Researcher: The target is an Actinomycetes protein of the diphosphomevalonate/mevalonate 3,5-bisphosphate decarboxylase family, possibly a single domain: LSRLARRGSGSATRSVFGGLVLWNAGHDDASSYAEPVACEMDLAMVVVVLSQRYKPISSTRAMRATMSSSPLFPAWVEASWRDLQVALEAVRAGDLARLGEIVEGNALGMHATMIAARPGIVYWLPQTVAALHAIHAMRDEGLPVWATIDAGPNVKVLTEGARAEEIAAALRDRLPGTTVSVRYPGGGVRIEEDS

The starting binder is a 125-residue nanobody: QVQLVESGGGVVQPGRSLRLSCAASGSLSNIVRIGWYRQAPGKQRELVASISVLIDKTNYADSVKGRFTISRDNSKNTMYLQMNSLKPEDTAVYYCYAIKLVPYGDQPFPQALYWGQGTQVTVSS

A model of the two together, with the target as the first chain:
Amino acid sequence: LSRLARRGSGSATRSVFGGLVLWNAGHDDASSYAEPVACEMDLAMVVVVLSQRYKPISSTRAMRATMSSSPLFPAWVEASWRDLQVALEAVRAGDLARLGEIVEGNALGMHATMIAARPGIVYWLPQTVAALHAIHAMRDEGLPVWATIDAGPNVKVLTEGARAEEIAAALRDRLPGTTVSVRYPGGGVRIEEDS
Amino acid sequence: QVQLVESGGGVVQPGRSLRLSCAASGSLSNIVRIGWYRQAPGKQRELVASISVLIDKTNYADSVKGRFTISRDNSKNTMYLQMNSLKPEDTAVYYCYAIKLVPYGDQPFPQALYWGQGTQVTVSS
């Protein structure tokens, strides 16, 4: 395996796990790869764009600051390892609800560690919180929706592929003034190059 | 890139001991967990022992508690698994592993999992 061979054709599950990433190192010096995970689930991401420009700190700087100052960070690292194992089991079983719960919990826990950094790192806008409330209300109504948030204010919603446009429409209704789009699997899943 | 190389496997009689080593090289910053998994023929990999680096806490599978001890020597970037009172049930390929925080795009705190290629331990009379 070369790093180029892993870039566009690696694991289909890399970003689905709320930033959880599998990376296998081979025995020889020339190989590293993400562990392939078979996924039979019909998944989509509905992206809720709240700001194209608001990002108060780069993800690398946030990671460094959080690792050095957040009292919550070691506990989240422990939980995140367990979350990855449960997420892999859910994918193998085709259990979307279990996968969604783990992905959302992991992502919100990650942000909690950054908020607890000294000084605190808050990527969220007020609309980010509104989106989380909307997603929770939709799930309480029986819709299969779970949130994840990268290093920024925007929110992604994990859902069934077949219902993704319905979910996007519901999100637009609940969150006027936002741009909502649907992303389906098969487009450009990447494994990041090692440093 | 983290490269992990196991050594110390072999064939031993029940009741004897082996010490496995795992030498780490490459970019070793931001490693947050290290440990050992094993895989017997026809079974899934299972955790044997691990060290949570940030809190310096060891964890062991129930099946090996009291018999196996995980340790590390940071000056040599090497982790060890001392396996005492070996049983035929301990026969497996043993893999060391590491988890590293590696930035990917806009994802803060992605965790990359690295595996060694494994070393065979066979316990038989």

Where does it sit?

Modeller: On several helices and neighbouring loops. Numbering is sequential along each chain, without an antibody scheme. The binder's CDR3 tucks F109 into a hydrophobic pocket formed by target M63, T66, F73, W76, M110 and M114, and pairs its backbone with target V21 and W23. CDR1 and CDR2 meet the target helix carrying V77, E78 and W81. The structures, and every verdict on binding, are computed rather than measured.

Researcher: The first step is S52F with Y104E. In CDR2, S52 hydrogen-bonds to target E78; in CDR3, Y104 rests on target W23. Would these mutations tighten or loosen the grip?

Modeller: Loosen it, by prediction. No reliable pose emerges, so contacts cannot explain why. The starting design remains the current lead.

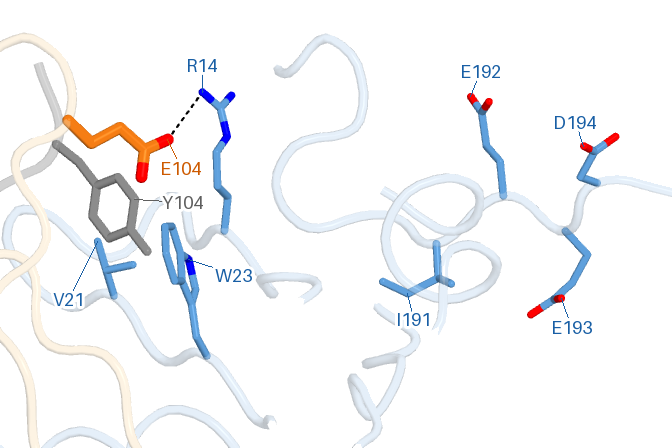
Y104E, with the old side chain gray, the new one orange, and target residues including R14, W23 and E192 blue. Here and below, any dashes link polar atoms that lie close in one sampled model; some don't hold up in repeat predictions, and the text doesn't count them.

Researcher: Take R33Y, P103L and P108Y. In CDR1, R33 forms a salt bridge with target E78 and lies against W81. In CDR3, P103 touches target M63, and P108 touches target M110, M114, D150 and A151. Is the variant a stronger or weaker candidate?

Modeller: Weaker, the model suggests. The pose shifts: Y33 lies on target V77 and E78, L103 meets target S59 and T60, and Y108 hydrogen-bonds to the backbone of target M63. Losing the salt bridge may hurt, as may removing prolines that stiffen the loop.

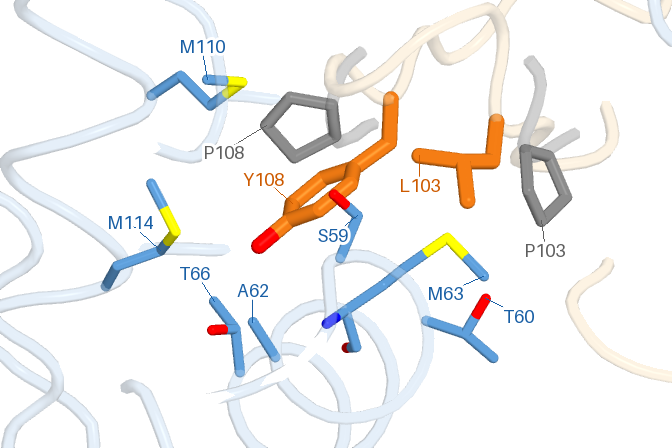
P108Y and P103L near target S59, T60, M63, M110 and M114.

Researcher: In CDR3, G105's backbone hydrogen-bonds to target S59, while Q111 pairs backbones with target V21 and hydrogen-bonds to S80. What's the likely effect of G105D with Q111F?

Modeller: A predicted gain in binding, making this the current lead. In a shifted pose, D105 bonds to target S59 and takes over binder D106's salt bridge with target K55. F111 lies against target S80 and W81. An aromatic ring plausibly suits that tryptophan, though either mutation could be responsible.

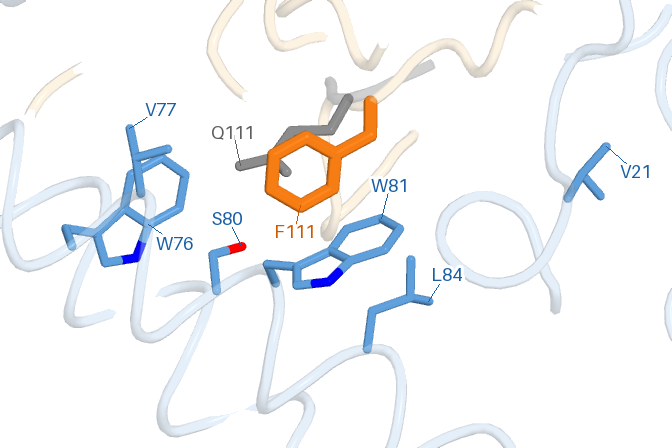
Q111F beside target V21, S80, W81 and L84.

Researcher: Binder R33 still engages target E78 and W81, and P108's backbone now bonds to target N106. Is binding gained or reduced with R33W and P108Q?

Modeller: Reduced, as modelled. The binder shifts, with W33 covering target V77, E78 and W81, and Q108 only grazing target N106 and T148. Tryptophan offers surface but no charge to pair with E78, which may be part of the cost.

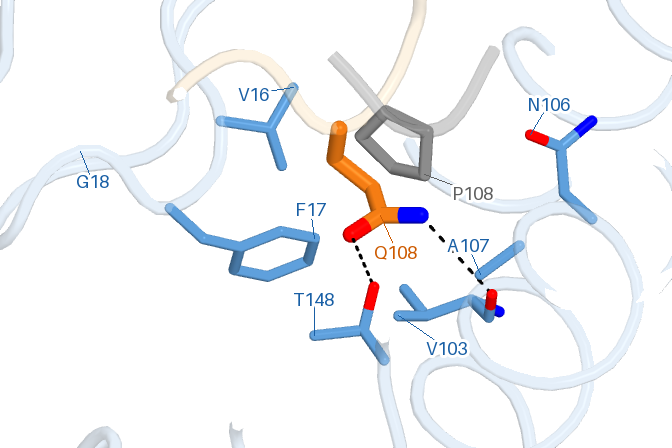
P108Q near target G18, N106 and T148.

Researcher: In the current lead, F109 has moved against target G19, D83, L84, A87 and N106, and F111 touches target S80 and W81. True or false: F109S with F111M would boost affinity.

Modeller: False; predicted affinity falls sharply. The pose changes, leaving S109 against only target G19, and M111 on target V77 and S80. Removing both rings probably sacrifices much buried hydrophobic surface.

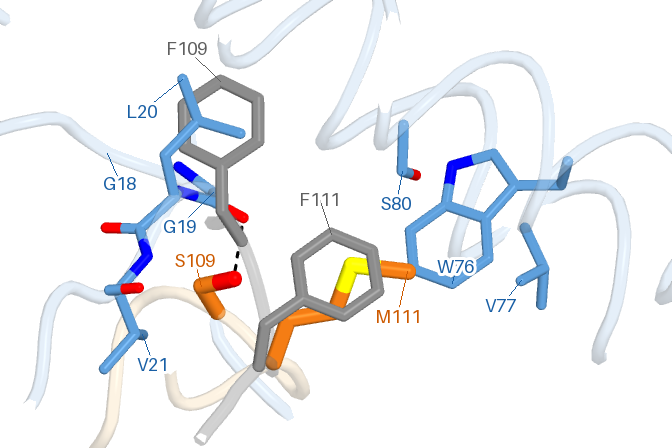
F109S and F111M near target G19, V77 and S80.

Researcher: In CDR3, P110 touches target W76, while L113 touches target L22 and pairs backbones with W23. P110V with L113I: good or bad for binding?

Modeller: Good; computed affinity rises, and both mutations join the current lead. V110 settles on target V21 and W23, and I113 extends the backbone pairing to target A25. The pose shifts, with binder F109 back in its original pocket. Both new residues are beta-branched, which may favor an extended strand along this target loop.

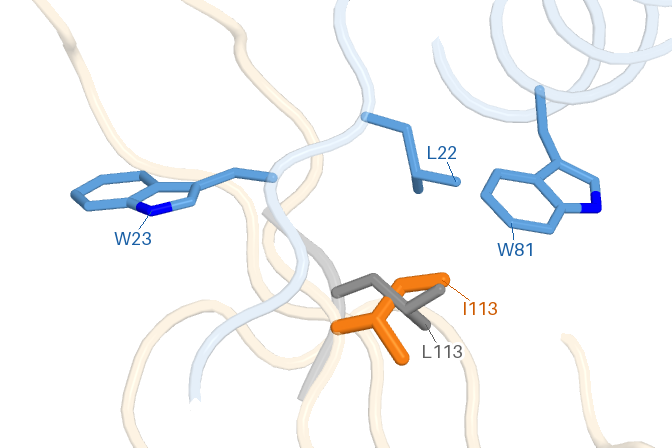
L113I beside target L22, W23 and W81.

Researcher: Now R33P, I99V and Q107L. R33 pairs with target E78, and both it and CDR3's I99 touch target W81. Q107 hydrogen-bonds to target D150 and the backbone of G19. Does the grip tighten or loosen?

Modeller: It is predicted to loosen greatly. P33 and V99 still reach target W81, and L107 touches target G19 and D150, but the salt bridge and those hydrogen bonds are gone. Nonpolar contact seems a poor substitute, and proline may also strain CDR1.

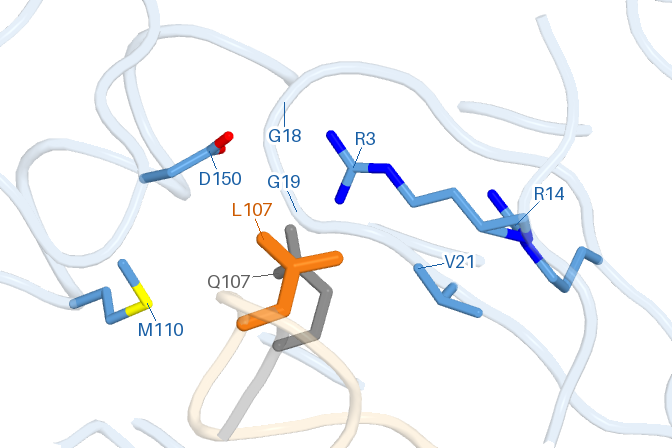
Q107L near target R14, G19 and D150.

Researcher: Consider R33I with F109W. R33 has its usual target partners, E78 and W81, and F109 fills the hydrophobic pocket. Stronger or weaker candidate?

Modeller: Far weaker, by prediction. I33 keeps only target W81. W109 touches target M63, F73 and W76 but loses T66, M110 and M114. The larger ring may fit poorly, although the missing salt bridge could also explain the drop.

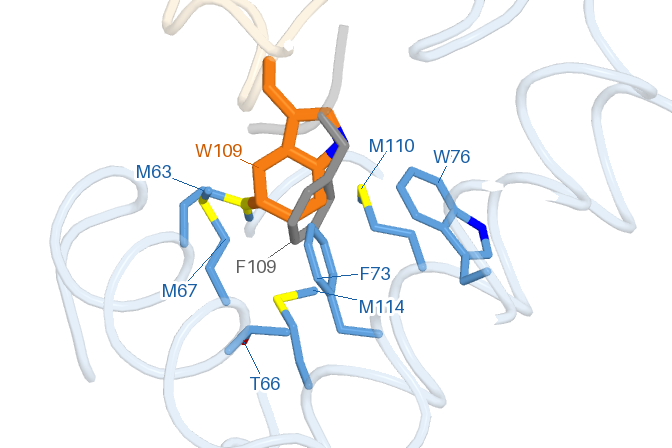
F109W among target M63, F73, W76, M110 and M114.

Researcher: Binder I99 touches target W81, and D105 now sits near the like-charged target E192. What's the likely effect of I99R with D105N?

Modeller: An expected loss in binding. R99 still touches target W81, and N105's backbone bonds to target S59. But the pose shifts, and binder F111 loses target W81 and its backbone bond to W23. That disturbance may outweigh any relief of charge repulsion.

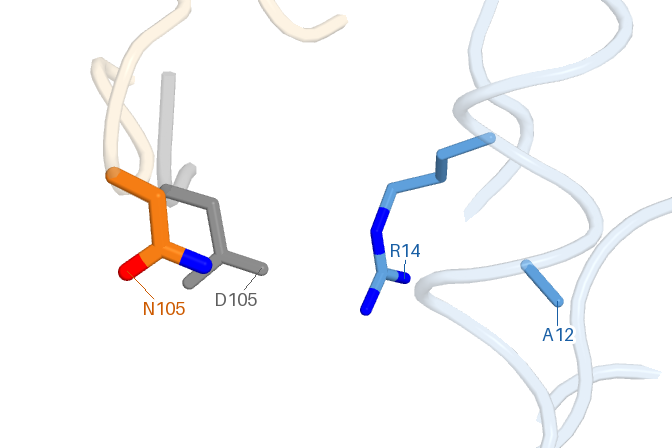
D105N near target A12 and R14.

Researcher: CDR2's L54 covers target F73, P74 and V77. Binder D106 pairs backbones with target A151 while lying against the acidic D150, and F109 occupies the pocket. Is binding gained or reduced with L54I, D106Y and F109M?

Modeller: Reduced, in the prediction. Y106 keeps the backbone bond, but I54 touches only target P74, and M109 misses target M110 and M114. Thinner packing at both hydrophobic patches is a plausible cause, suggesting that shape matters as well as greasiness.

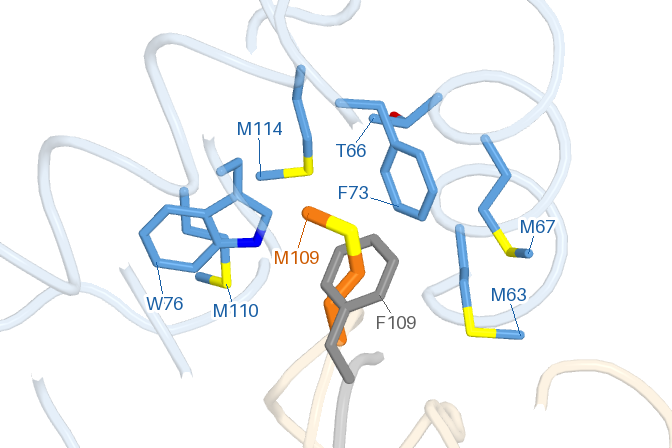
F109M among target M63, F73, W76, M110 and M114.

Researcher: Binder I99 touches target W81, P103 touches target T60 and M63, and Y104 lies on target R14 and W23. True or false: I99V, P103A and Y104T together would boost affinity.

Modeller: True, modelled affinity goes up, and this becomes the current lead. V99 keeps target W81, A103 adds target S59, and T104's backbone bonds to that serine. Binder D105's backbone also bonds to target K55, P108 gains target M114, and framework R45 meets target Y33. Smaller residues may let CDR3 seat more closely, though none can be credited alone. I99V also appeared in a much poorer variant, so its companions matter.

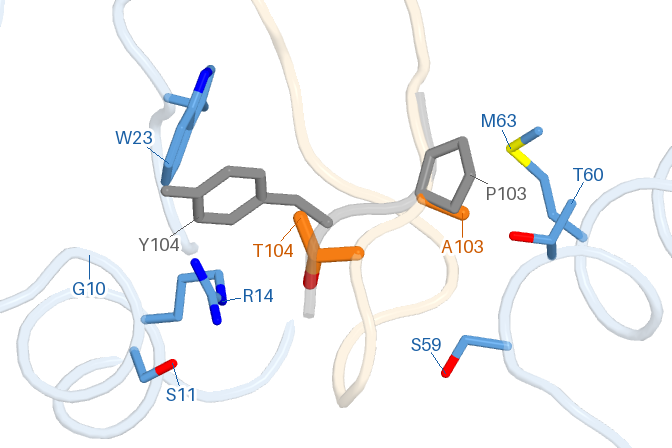
Y104T and P103A near target R14, W23, S59, T60 and M63.

Researcher: Binder S52 hydrogen-bonds to target E78, and V110 sits on target V21 and W23. S52Y with V110F: good or bad for binding?

Modeller: Bad; predicted binding drops steeply. Y52 scarcely reaches target E78, and binder I55 loses its contact with that glutamate. F110 keeps the valine's partners and adds target R14. A bulky ring may disrupt CDR2's fit, but position 110 could share the blame.

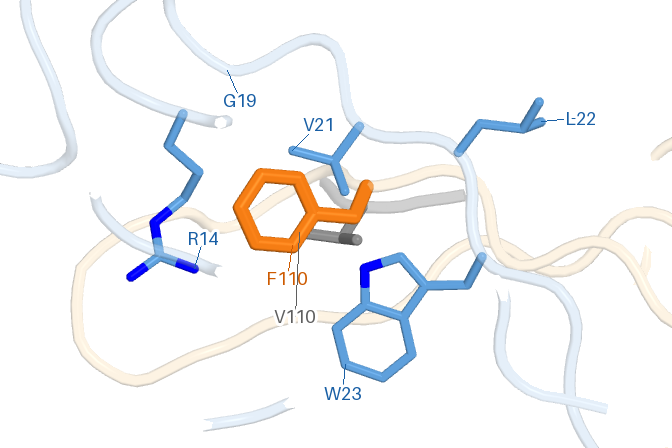
V110F beside target R14, V21 and W23.

Researcher: T104's backbone bonds to target S59. F111 pairs backbones with target W23 and lies against S80 and W81. Would T104Y with F111L tighten or loosen the grip?

Modeller: Loosen it, as computed. Y104 trades its bond for contact with target R14. L111 touches target S80, W81 and L84 but loses the pairing. These side chains may matter partly through how they position the backbone.

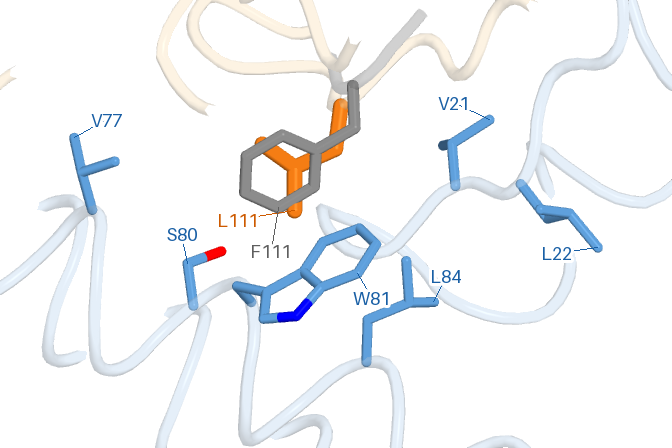
F111L beside target S80, W81 and L84.

Researcher: Binder Q107 hydrogen-bonds to target D150, and F111 has those same target partners, W23, S80 and W81. Is Q107H with F111Y a stronger or weaker candidate?

Modeller: Weaker, the prediction says. H107 touches target D150 without the hydrogen bond. Y111 keeps the phenylalanine's contacts and adds hydrogen bonds to target S80 and the backbones of V77 and W81. Those may not repay the lost bond or the cost of burying a hydroxyl.

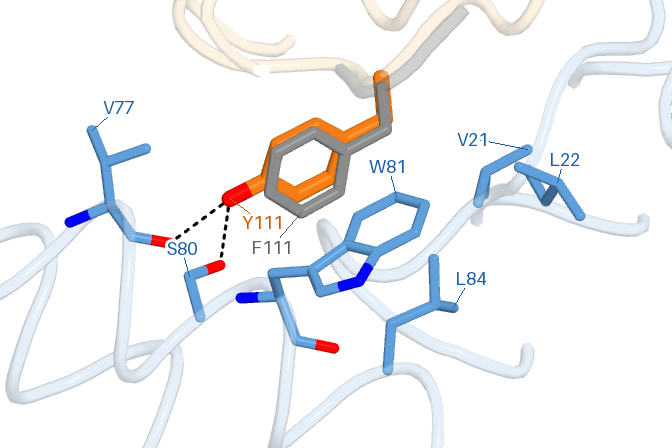
F111Y beside target V77, S80 and W81.

Researcher: In CDR2, S52 hydrogen-bonds to target E78 and I55 leans on it. CDR3's I113 touches target L22 and W81. What's the likely effect of S52K, I55Y and I113L?

Modeller: No real change in predicted binding, so the current lead stays. K52 touches target E78 but approaches the positive R82. Y55 covers target P74 and E78 and bonds to A75's backbone. L113 pairs backbones with target W23 and A25, so that pairing does not require isoleucine. Gains and losses may cancel.

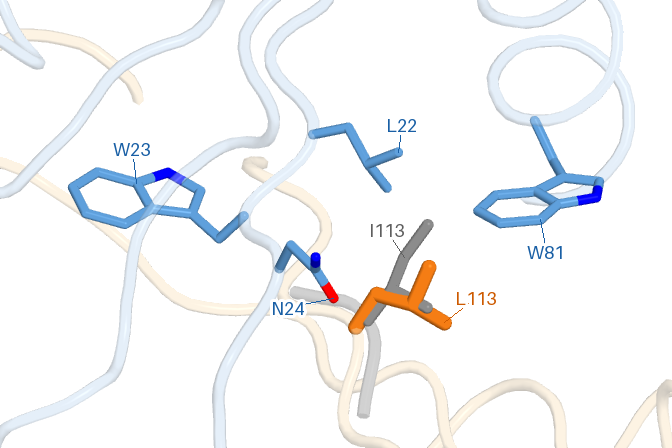
I113L beside target L22, W23 and W81.

Researcher: Which design is best overall?

Modeller: The one carrying I99V, P103A, Y104T, G105D, P110V, Q111F and L113I, all in CDR3. It is predicted to bind far better than the start, with a confidently modelled interface. Its sequence is: QVQLVESGGGVVQPGRSLRLSCAASGSLSNIVRIGWYRQAPGKQRELVASISVLIDKTNYADSVKGRFTISRDNSKNTMYLQMNSLKPEDTAVYYCYAVKLVATDDQPFVFAIYWGQGTQVTVSS

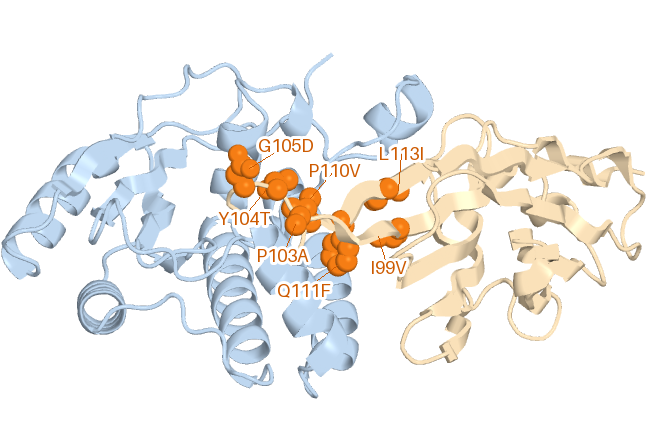
The final complex, with the target pale blue, the binder pale orange, and side chains that differ from the start as orange spheres.

Researcher: What does this target want from a binder?

Modeller: Mutations came in groups, so individual preferences are inferences. The predictions favor phenylalanine at binder position 109 for the methionine-rich, aromatic pocket, and at 111 against target S80 and W81. They favor R33 paired with target E78, Q107 bonded to target D150, L54 across target F73, P74 and V77, and P108 beside target M110 and M114. Compact residues at 103 and 104, followed by D105, appear to let the backbone reach target S59 and K55, while aliphatic residues at 110 and 113 suit target V21 to W23.

They argue against replacing R33, F109 or F111, since every variant that did so fared worse, and against aromatic rings at 52, although lysine there was tolerated alongside other mutations. Removing an acidic residue near a like charge, or adding hydrogen bonds, brought no predicted benefit when existing packing or bonds were lost in the same step.